The target is the relaxosome protein TraY from Photobacterium profundum.

Target sequence: MLNRTYMQKSKSDTYPTSHVTCFLSSFANKLLEESIGRSKRSKKKEAEIRLADHLDRYTLIPKSKCQYDSENIEYPSSHVTCFLAPTENELLDKTIVGLNPSKKQEAAKRLTEHLIEFISISELGNATKR

Starting nanobody, numbered sequentially along its chain: QVQLVESGGGLVQAGGSLRLSCVVSGSDVRILAMGWYRQAPGKQRELVAAIIAKGLAVYVDSVKGRFTISKDNAKKTVYLQMNSLKPEDTADYFCNLIYRGLGLESVWGQGTQVTVSS

Predicted structure:
């Protein structure tokens, strides 16, 4: 049990919100633009829904491998800033523990992978694989 | 370590054709997407065409109908067939691979020059 004063304050009961800027390759941005053309959502909303869905789908990398080496990332051609509700923010933070990628890099990677795998996603989070 | 080897560039007259090839070598990885980008002198690198593992292809508007991206999974190769070439297609053409390692990773090729004379 943590310090009783800490637990009584309950300051850690609700995980904070955050914003994360996803830098997108030209390819990922093209996929995102085509997706919003179909969905009619804003770029921001489309990215947020897809990032949230990816966070729900994929398990964390084993923590015993602390070092993550990501090189040769395509130079970004655009970006989108995603709001993270407490649940999504907590999931993203847990993903990067022990890997040392930046939060922005991990979010952008997850969004890019989602765009590659799924042609569409509904407002309810039902994603359709390509 | 994953490497990309590009080939097929050269000098061609306007209206001509070239076929670029990009071979994935080295470690066996789960390929998610491959694509071609180009960079003309003094300009930013831009997407030309890309293809995902499931076969969906995307193109920049300026090459639609003239260029075709394709892949050969057995040879771990992506091709760019470039038809009806124009002087404005002159650039260094770079292959890009997106693959799944521990997370999403990418690697670039060395580039192959395409020069289209008028």
């Amino acid at each position: 049990m943590l310090n009783r004063t800490y637990m009584q304050k309950s300051k850690s009961d609700t995980y904070p919100t955050s914003h994360v800027t996803c830098f997108l390759s030209s390819f990922a941005n093209k996929l995102l633009e085509e997706s919003i053309g179909r969905s009619k959502r804003s770029k921001k909303k489309e990215a947020e829904i897809r990032l949230a869905d990816h966070l729900d789908r994929y398990t964390l990398i084993p923590k015993s491998k602390c070092q993550y080496d990501s090189e040769n990332i395509e130079y970004p051609s655009s970006h989108v800033t995603c709001f993270l509700a407490p649940t999504e923010n907590e999931l993203l933070d847990k993903t990067i523990v022990g890997l040392n990628p930046s939060k922005k890099q991990e979010a952008a990677k997850r969004l890019t992978e989602h765009l590659i795998e799924f042609i569409s996603i509904s407002e309810l989070g039902n994603a359709t694989k390509r | 370590q994953v490497q990309l080897v590009e080939s097929g560039g050269g000098l061609v007259q306007a209206g001509g054709s070239l076929r670029l090839s990009c071979v994935v070598s080295g470690s066996d990885v789960r390929i998610l997407a491959m694509g071609w980008y180009r960079q003309a002198p003094g300009k930013q690198r831009e997407l030309v065409a890309a293809i995902i593992a499931k076969g969906l292809a995307v193109y920049v508007d300026s090459v639609k109908g003239r260029f075709t991206i394709s892949k050969d999974n057995a040879k771990k190769t992506v091709y760019l067939q470039m038809n009806s070439l124009k002087p404005e297609d002159t650039a260094d053409y770079f292959c890009n691979l997106i693959y799944r390692g521990l997370g999403l990773e990418s690697v670039w090729g060395q580039g192959t020059q395409v020069t289209v004379s008028s």

All structures and outcomes here are computed predictions, with no binding experiment behind them.

The first candidate carries K54D, in the binder's CDR2, where the original lysine only grazes target R130. The K54D mutant should, by prediction, bind the target far more avidly than the starting nanobody. The aspartate rests against R130 and forms a salt bridge with it. The binder also shifts, bringing its L47, I52 and L56 against target K30, L31 and E34, respectively. The likely cause is the charge reversal, which turns repulsion from the arginine into attraction. This candidate becomes the working design.

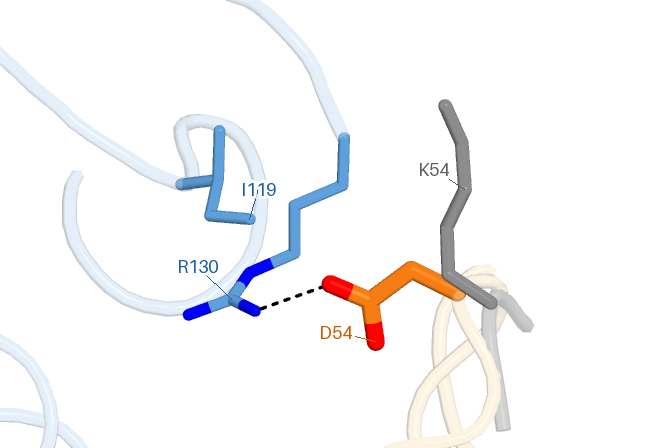
K54D beside target I119 and R130, with the earlier binder overlaid on the new pose, the old side chain in gray, the new in orange and target residues in blue. Throughout, dashed lines are the polar contacts of just the one model drawn; some don't hold up in repeat predictions, and the text doesn't count them.

The next edit is E105Y, in CDR3, where the glutamate makes only glancing contact with target K65. Compared with the working design, E105Y is predicted to enhance affinity. The tyrosine lies against target C66 and Q67, and other contacts appear, including binder I98 with target Y68 and binder L32 with target E117. A broad aromatic ring probably offers this target loop more packing surface than a glutamate does. E105Y joins K54D in the working design.

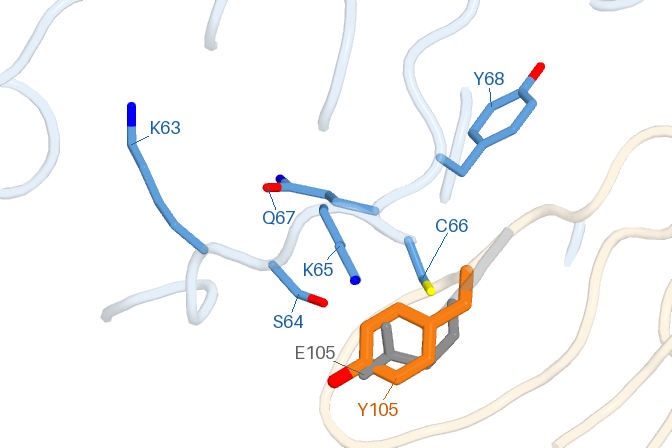
E105Y alongside the target stretch from K63 to Y68.

S106T alters the neighboring CDR3 serine, which touches target Y68 and shares a backbone hydrogen bond with target C66. With this edit, predicted affinity holds. Threonine makes the same contacts, presumably because its extra methyl group leaves the pairing of the two backbones undisturbed. The working design keeps serine.

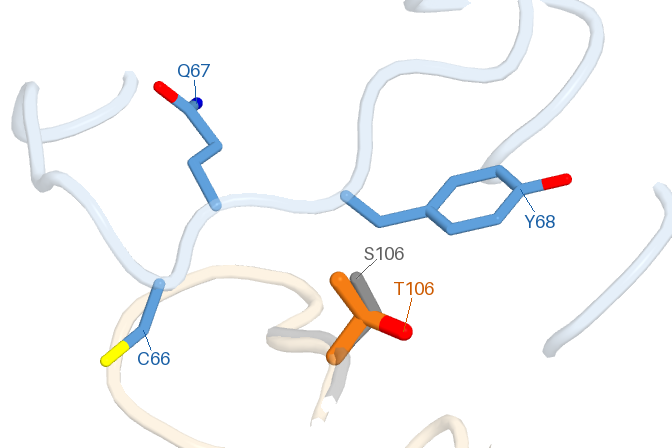
S106T with target C66, Q67 and Y68.

L104M replaces a CDR3 leucine that sits against E113 and I116 on a target helix, while its backbone hydrogen-bonds to that of target Y68. The mutant is expected to bind about as well as the working design. Methionine keeps both helix contacts, though the backbone bond disappears. One flexible hydrophobic side chain seems able to stand in for another of similar size. The edit is not carried forward.

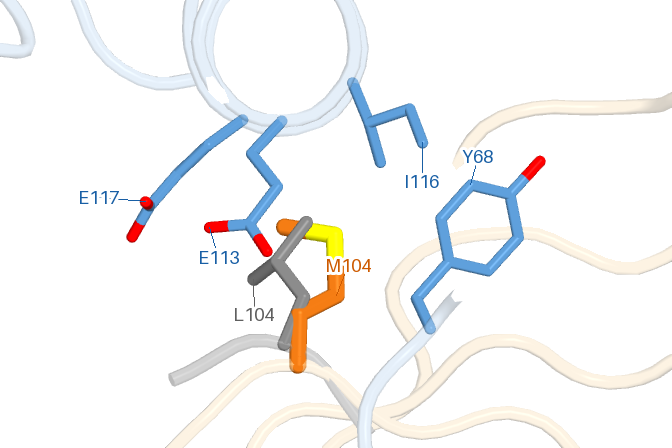
L104M among target Y68, E113, I116 and E117.

L104Y puts an aromatic ring in place of the same leucine, next to target E113, I116 and Y68. Relative to the working design, it is predicted to reduce affinity. The tyrosine hydrogen-bonds to target E117 and the backbone of E113, but it leaves I116, and its backbone partner changes from target Y68 to K65. Binder Y37 also loses its packing against target I73 and E74. The new polar bonds apparently fail to repay the lost packing, and leucine stays.

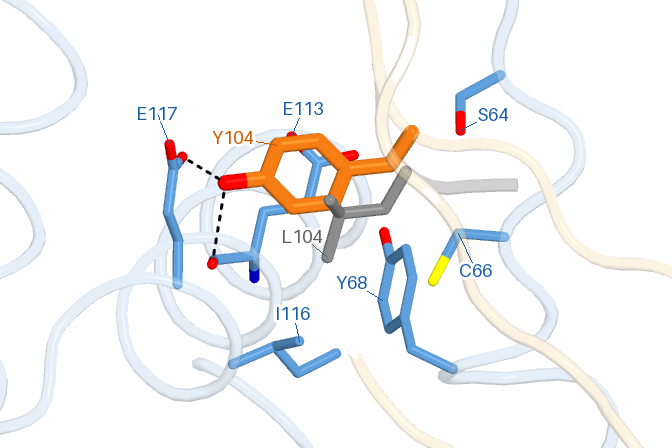
L104Y with target S64, C66, Y68, E113, I116 and E117.

D54Q exchanges the CDR2 aspartate, which is salt-bridged to target R130, for a neutral amide. As a result, computed affinity decreases sharply. Glutamine still touches R130 and hydrogen-bonds to its backbone, but the salt bridge is gone. Since lysine and glutamine both fare much worse than aspartate, negative charge is probably what matters here. The working design retains D54.

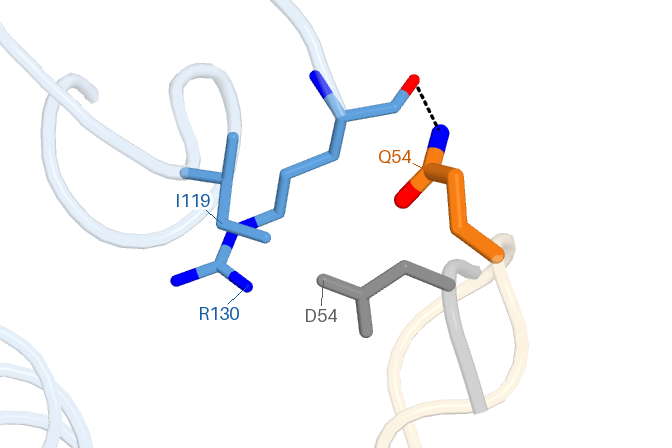
D54Q next to target I119 and R130.

I52T places a smaller, polar residue in CDR2, where isoleucine contacts target F27, L31 and R130. The I52T mutant is expected to bind more avidly than the working design. Threonine keeps only the R130 contact, while binder A33 now meets target F27, binder L47 meets target S26, and binder D54 reaches target I119. The threonine's own contacts do not explain the gain, but a smaller side chain may let the surrounding surfaces settle together. The working design is now K54D+E105Y+I52T.

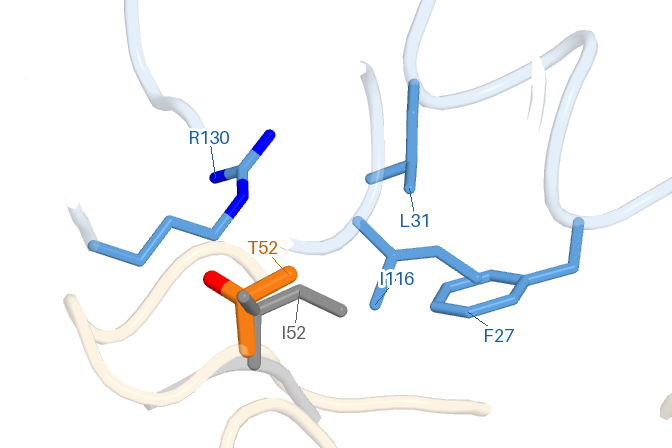
I52T amid target F27, L31, I116 and R130.

L104M returns on this updated background, where the leucine still touches target E113 and I116 and bonds to the backbone of Y68. The edit is predicted to preserve the working design's affinity. This time methionine keeps all of those interactions and also leans on Y68, while binder Y105 loses touch with target Q67. The two hydrophobic side chains again look interchangeable, and leucine remains.

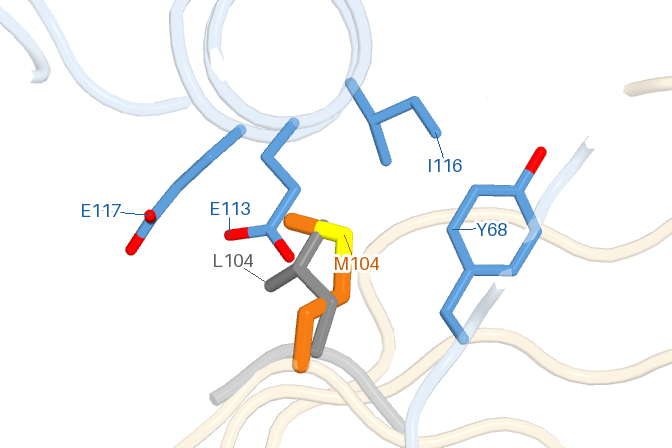
L104M and the surrounding target residues Y68, E113, I116 and E117.

S106T is also tried again, with the serine still backbone-bonded to target C66 and in contact with Y68. Modelled affinity holds at the level of the working design. Both interactions survive, which supports the view that this position works largely through its main chain. The edit is not adopted.

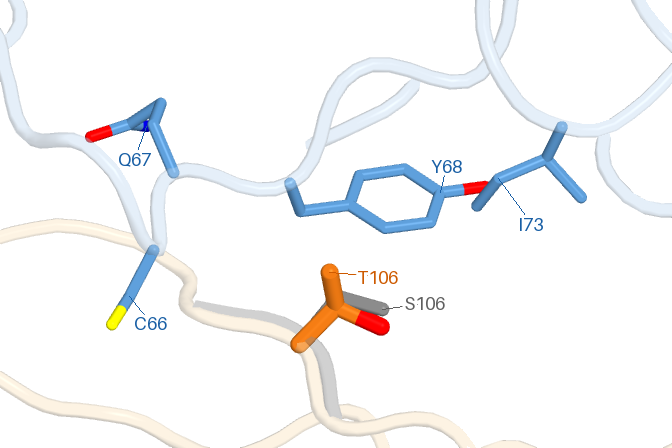
S106T near target C66, Q67, Y68 and I73.

S106P substitutes proline for that same serine, opposite target C66 and Y68. The mutant is expected to bind far less avidly than the working design. The binder takes up a different pose, in which the proline merely brushes target K65 and C66 and the backbone bond is absent. Unlike serine and threonine, proline has no amide hydrogen to donate, and its ring restricts the backbone. Either property could break the pairing with the target loop. Serine is kept.

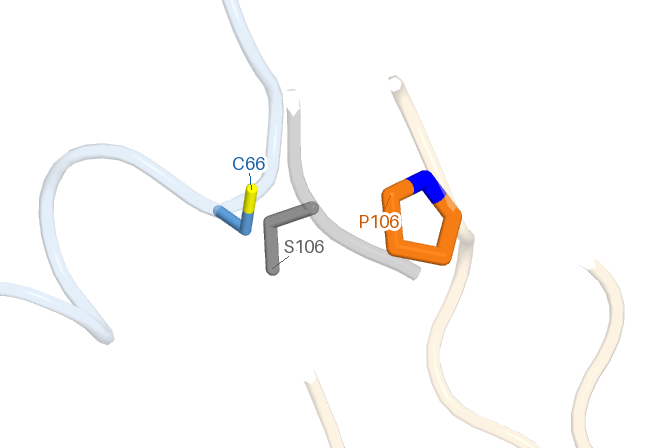
S106P and target C66, with the earlier binder superimposed on the new pose.

L104R brings a positive charge to the binder position where leucine meets target E113 and I116 and the backbone of Y68. Compared with the working design, it is predicted to reduce affinity. Arginine touches E113 without forming a salt bridge, and it loses both I116 and the Y68 backbone bond. A nearby acid therefore does not guarantee an ion pair, and the hydrophobic contact with I116 is probably worth more. The candidate is set aside.

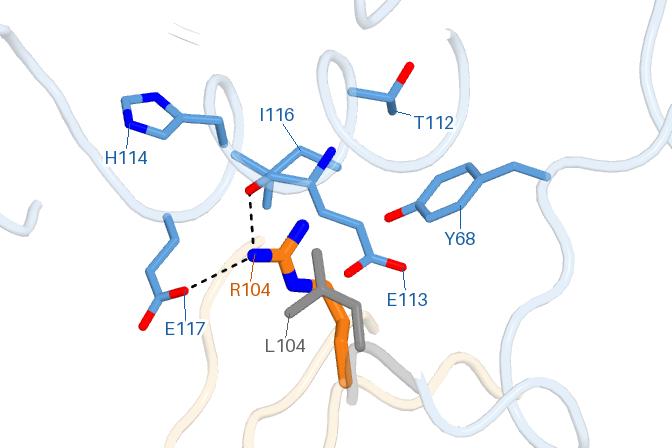
L104R with target Y68, T112, E113, H114, I116 and E117.

L102V shortens a CDR3 leucine that rests on target P62. After this edit, predicted affinity is essentially unchanged. Valine still reaches P62, so the extra length of leucine appears unnecessary. The working design stays as it is.

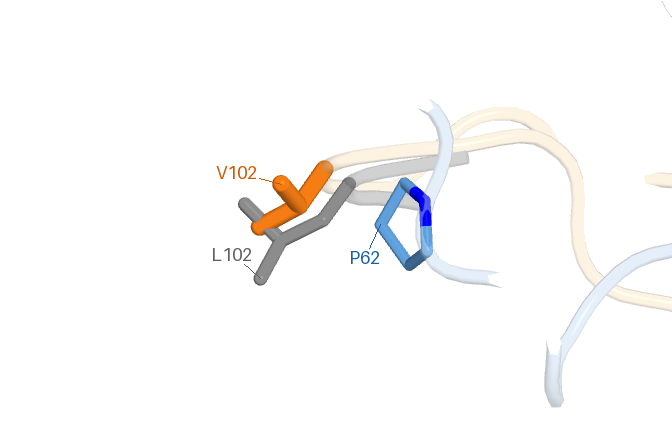
L102V beside target P62.

L102E swaps the same leucine, at target P62, for an acid. The mutant should, by prediction, bind much as the working design does. Glutamate hardly reaches P62, and nearby contacts rearrange: the backbone of binder L104 bonds to target S64 and K65 in place of Y68, and binder Y37 hydrogen-bonds to target Q67. Either the P62 contact contributes little or the new bonds make up for it. The edit is not kept.

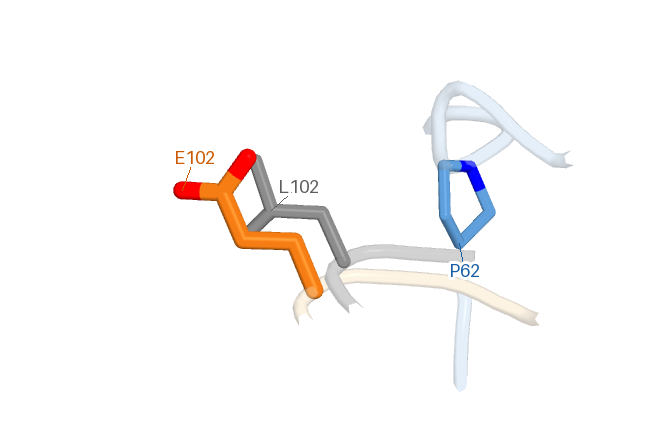
L102E beside target P62.

R30Q removes the charge of a CDR1 arginine that forms a salt bridge with target E117 but also lies near the positive target K129. Against the working design, R30Q is predicted to preserve affinity. Glutamine makes no lasting contact with the target. An attraction and a repulsion vanish together and may roughly cancel, so a salt bridge is best judged along with its neighbors. Arginine remains in the working design.

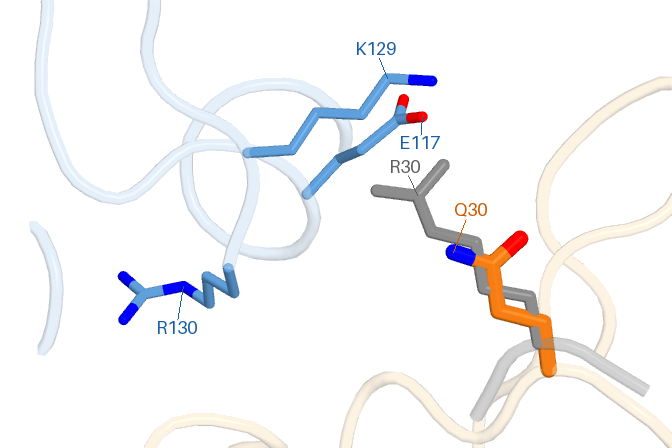
R30Q with target E117, K129 and R130.

L104P replaces the CDR3 leucine that spans target E113, I116 and the Y68 backbone. As a result, computed affinity decreases. Proline keeps the backbone bond and touches Y68 and E113, but it does not contact I116. Tyrosine and arginine also lose I116, whereas methionine keeps it, so this contact is a plausible explanation for the whole series. The Y68 bond fits less well, since methionine can lose it without apparent cost. Leucine is retained.

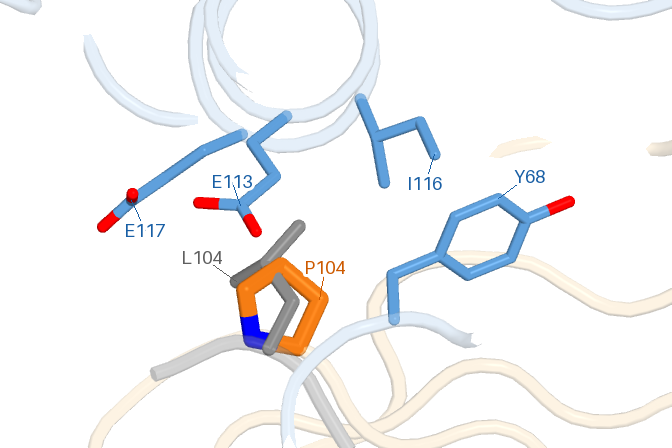
L104P among target Y68, E113, I116 and E117.

V58Q changes a CDR2 valine that nestles against F27 and K30 on a target helix. The mutant is expected to bind far less avidly than the working design. No reliable arrangement of the complex emerges, so there are no new contacts to interpret. A longer, polar side chain may be a poor match for the phenylalanine ring and the hydrocarbon stem of the lysine. Valine stays.

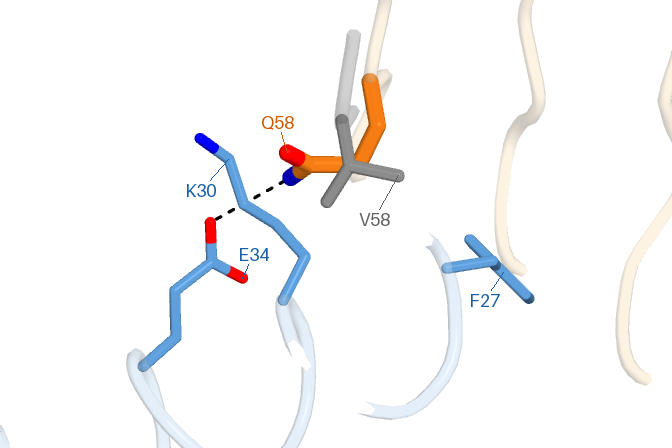
V58Q with target F27, K30 and E34.

L32Y enlarges a CDR1 leucine that lies against target I116 and E117. Compared with the working design, it is predicted to reduce affinity greatly. Here too the binder cannot be placed on the target with confidence. The ring may be too bulky for the space beside the helix, though no contacts are available to confirm this. The edit is dropped.

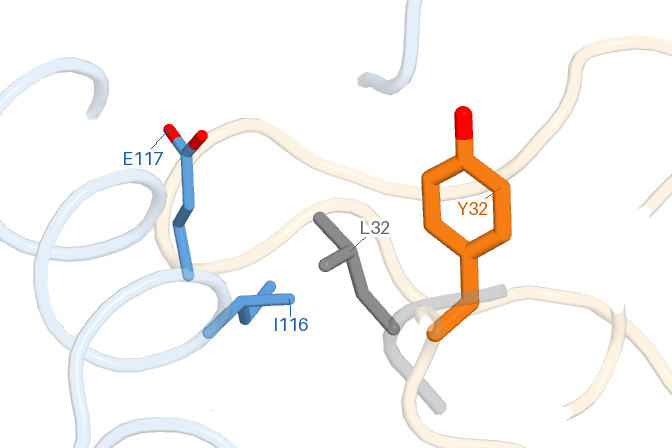
L32Y near target I116 and E117, with the variant overlaid on the working design's pose.

R30K substitutes lysine for the CDR1 arginine that pairs with target E117 close to target K129. With this edit, modelled affinity holds. Despite keeping the positive charge, the lysine finds no stable partner on the target. Together with R30Q, this suggests that the arginine's salt bridge brings little net benefit. The working design is unchanged.

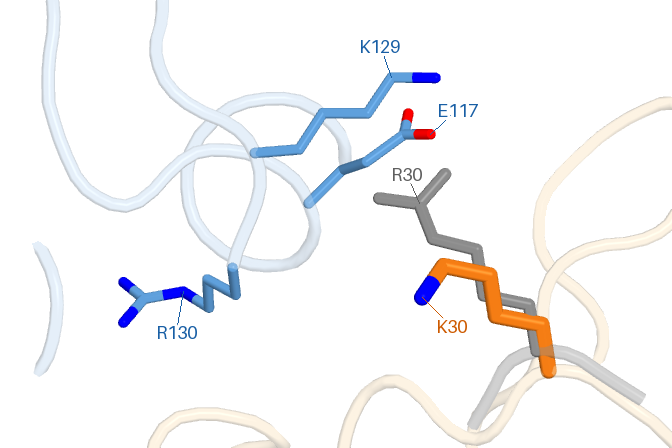
R30K with target E117, K129 and R130.

The best design overall is K54D+E105Y+I52T, which has a confidently modelled interface and is predicted to bind far better than the starting nanobody.

Final sequence: QVQLVESGGGLVQAGGSLRLSCVVSGSDVRILAMGWYRQAPGKQRELVAAITADGLAVYVDSVKGRFTISKDNAKKTVYLQMNSLKPEDTADYFCNLIYRGLGLYSVWGQGTQVTVSS

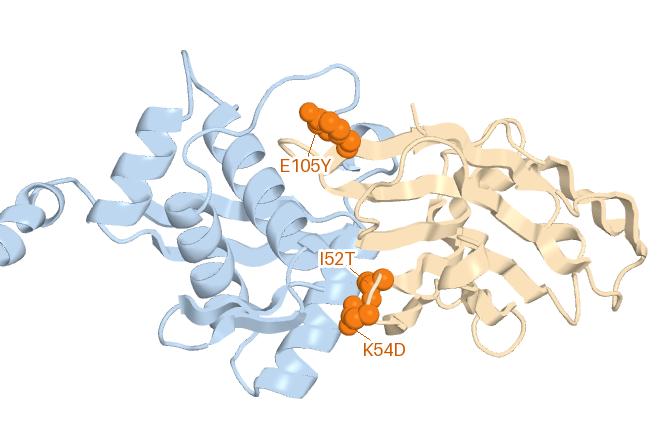
The whole final complex, with the target in pale blue, the binder in pale orange and the side chains that differ from the start as orange spheres.

Against TraY, the predictions favor a CDR2 with an acid at binder position 54 to pair with target R130, and threonine over the larger isoleucine at 52. They also favor aliphatic side chains against the target helices: valine at binder position 58 for target F27 and K30, leucine at 32 for target I116 and E117, and leucine or methionine at 104 to reach target I116. Along the target loop from C66 to Y68, they prefer tyrosine to glutamate at binder position 105, followed by serine or threonine at 106 to maintain the backbone hydrogen bond.

Binder positions 30 and 102 tolerate the substitutions tried, with no predicted gain. The choices to avoid, according to the predictions, are lysine or glutamine at 54, glutamine at 58, tyrosine at 32, proline at 106, and side chains at 104 that give up target I116, as tyrosine, arginine and proline do.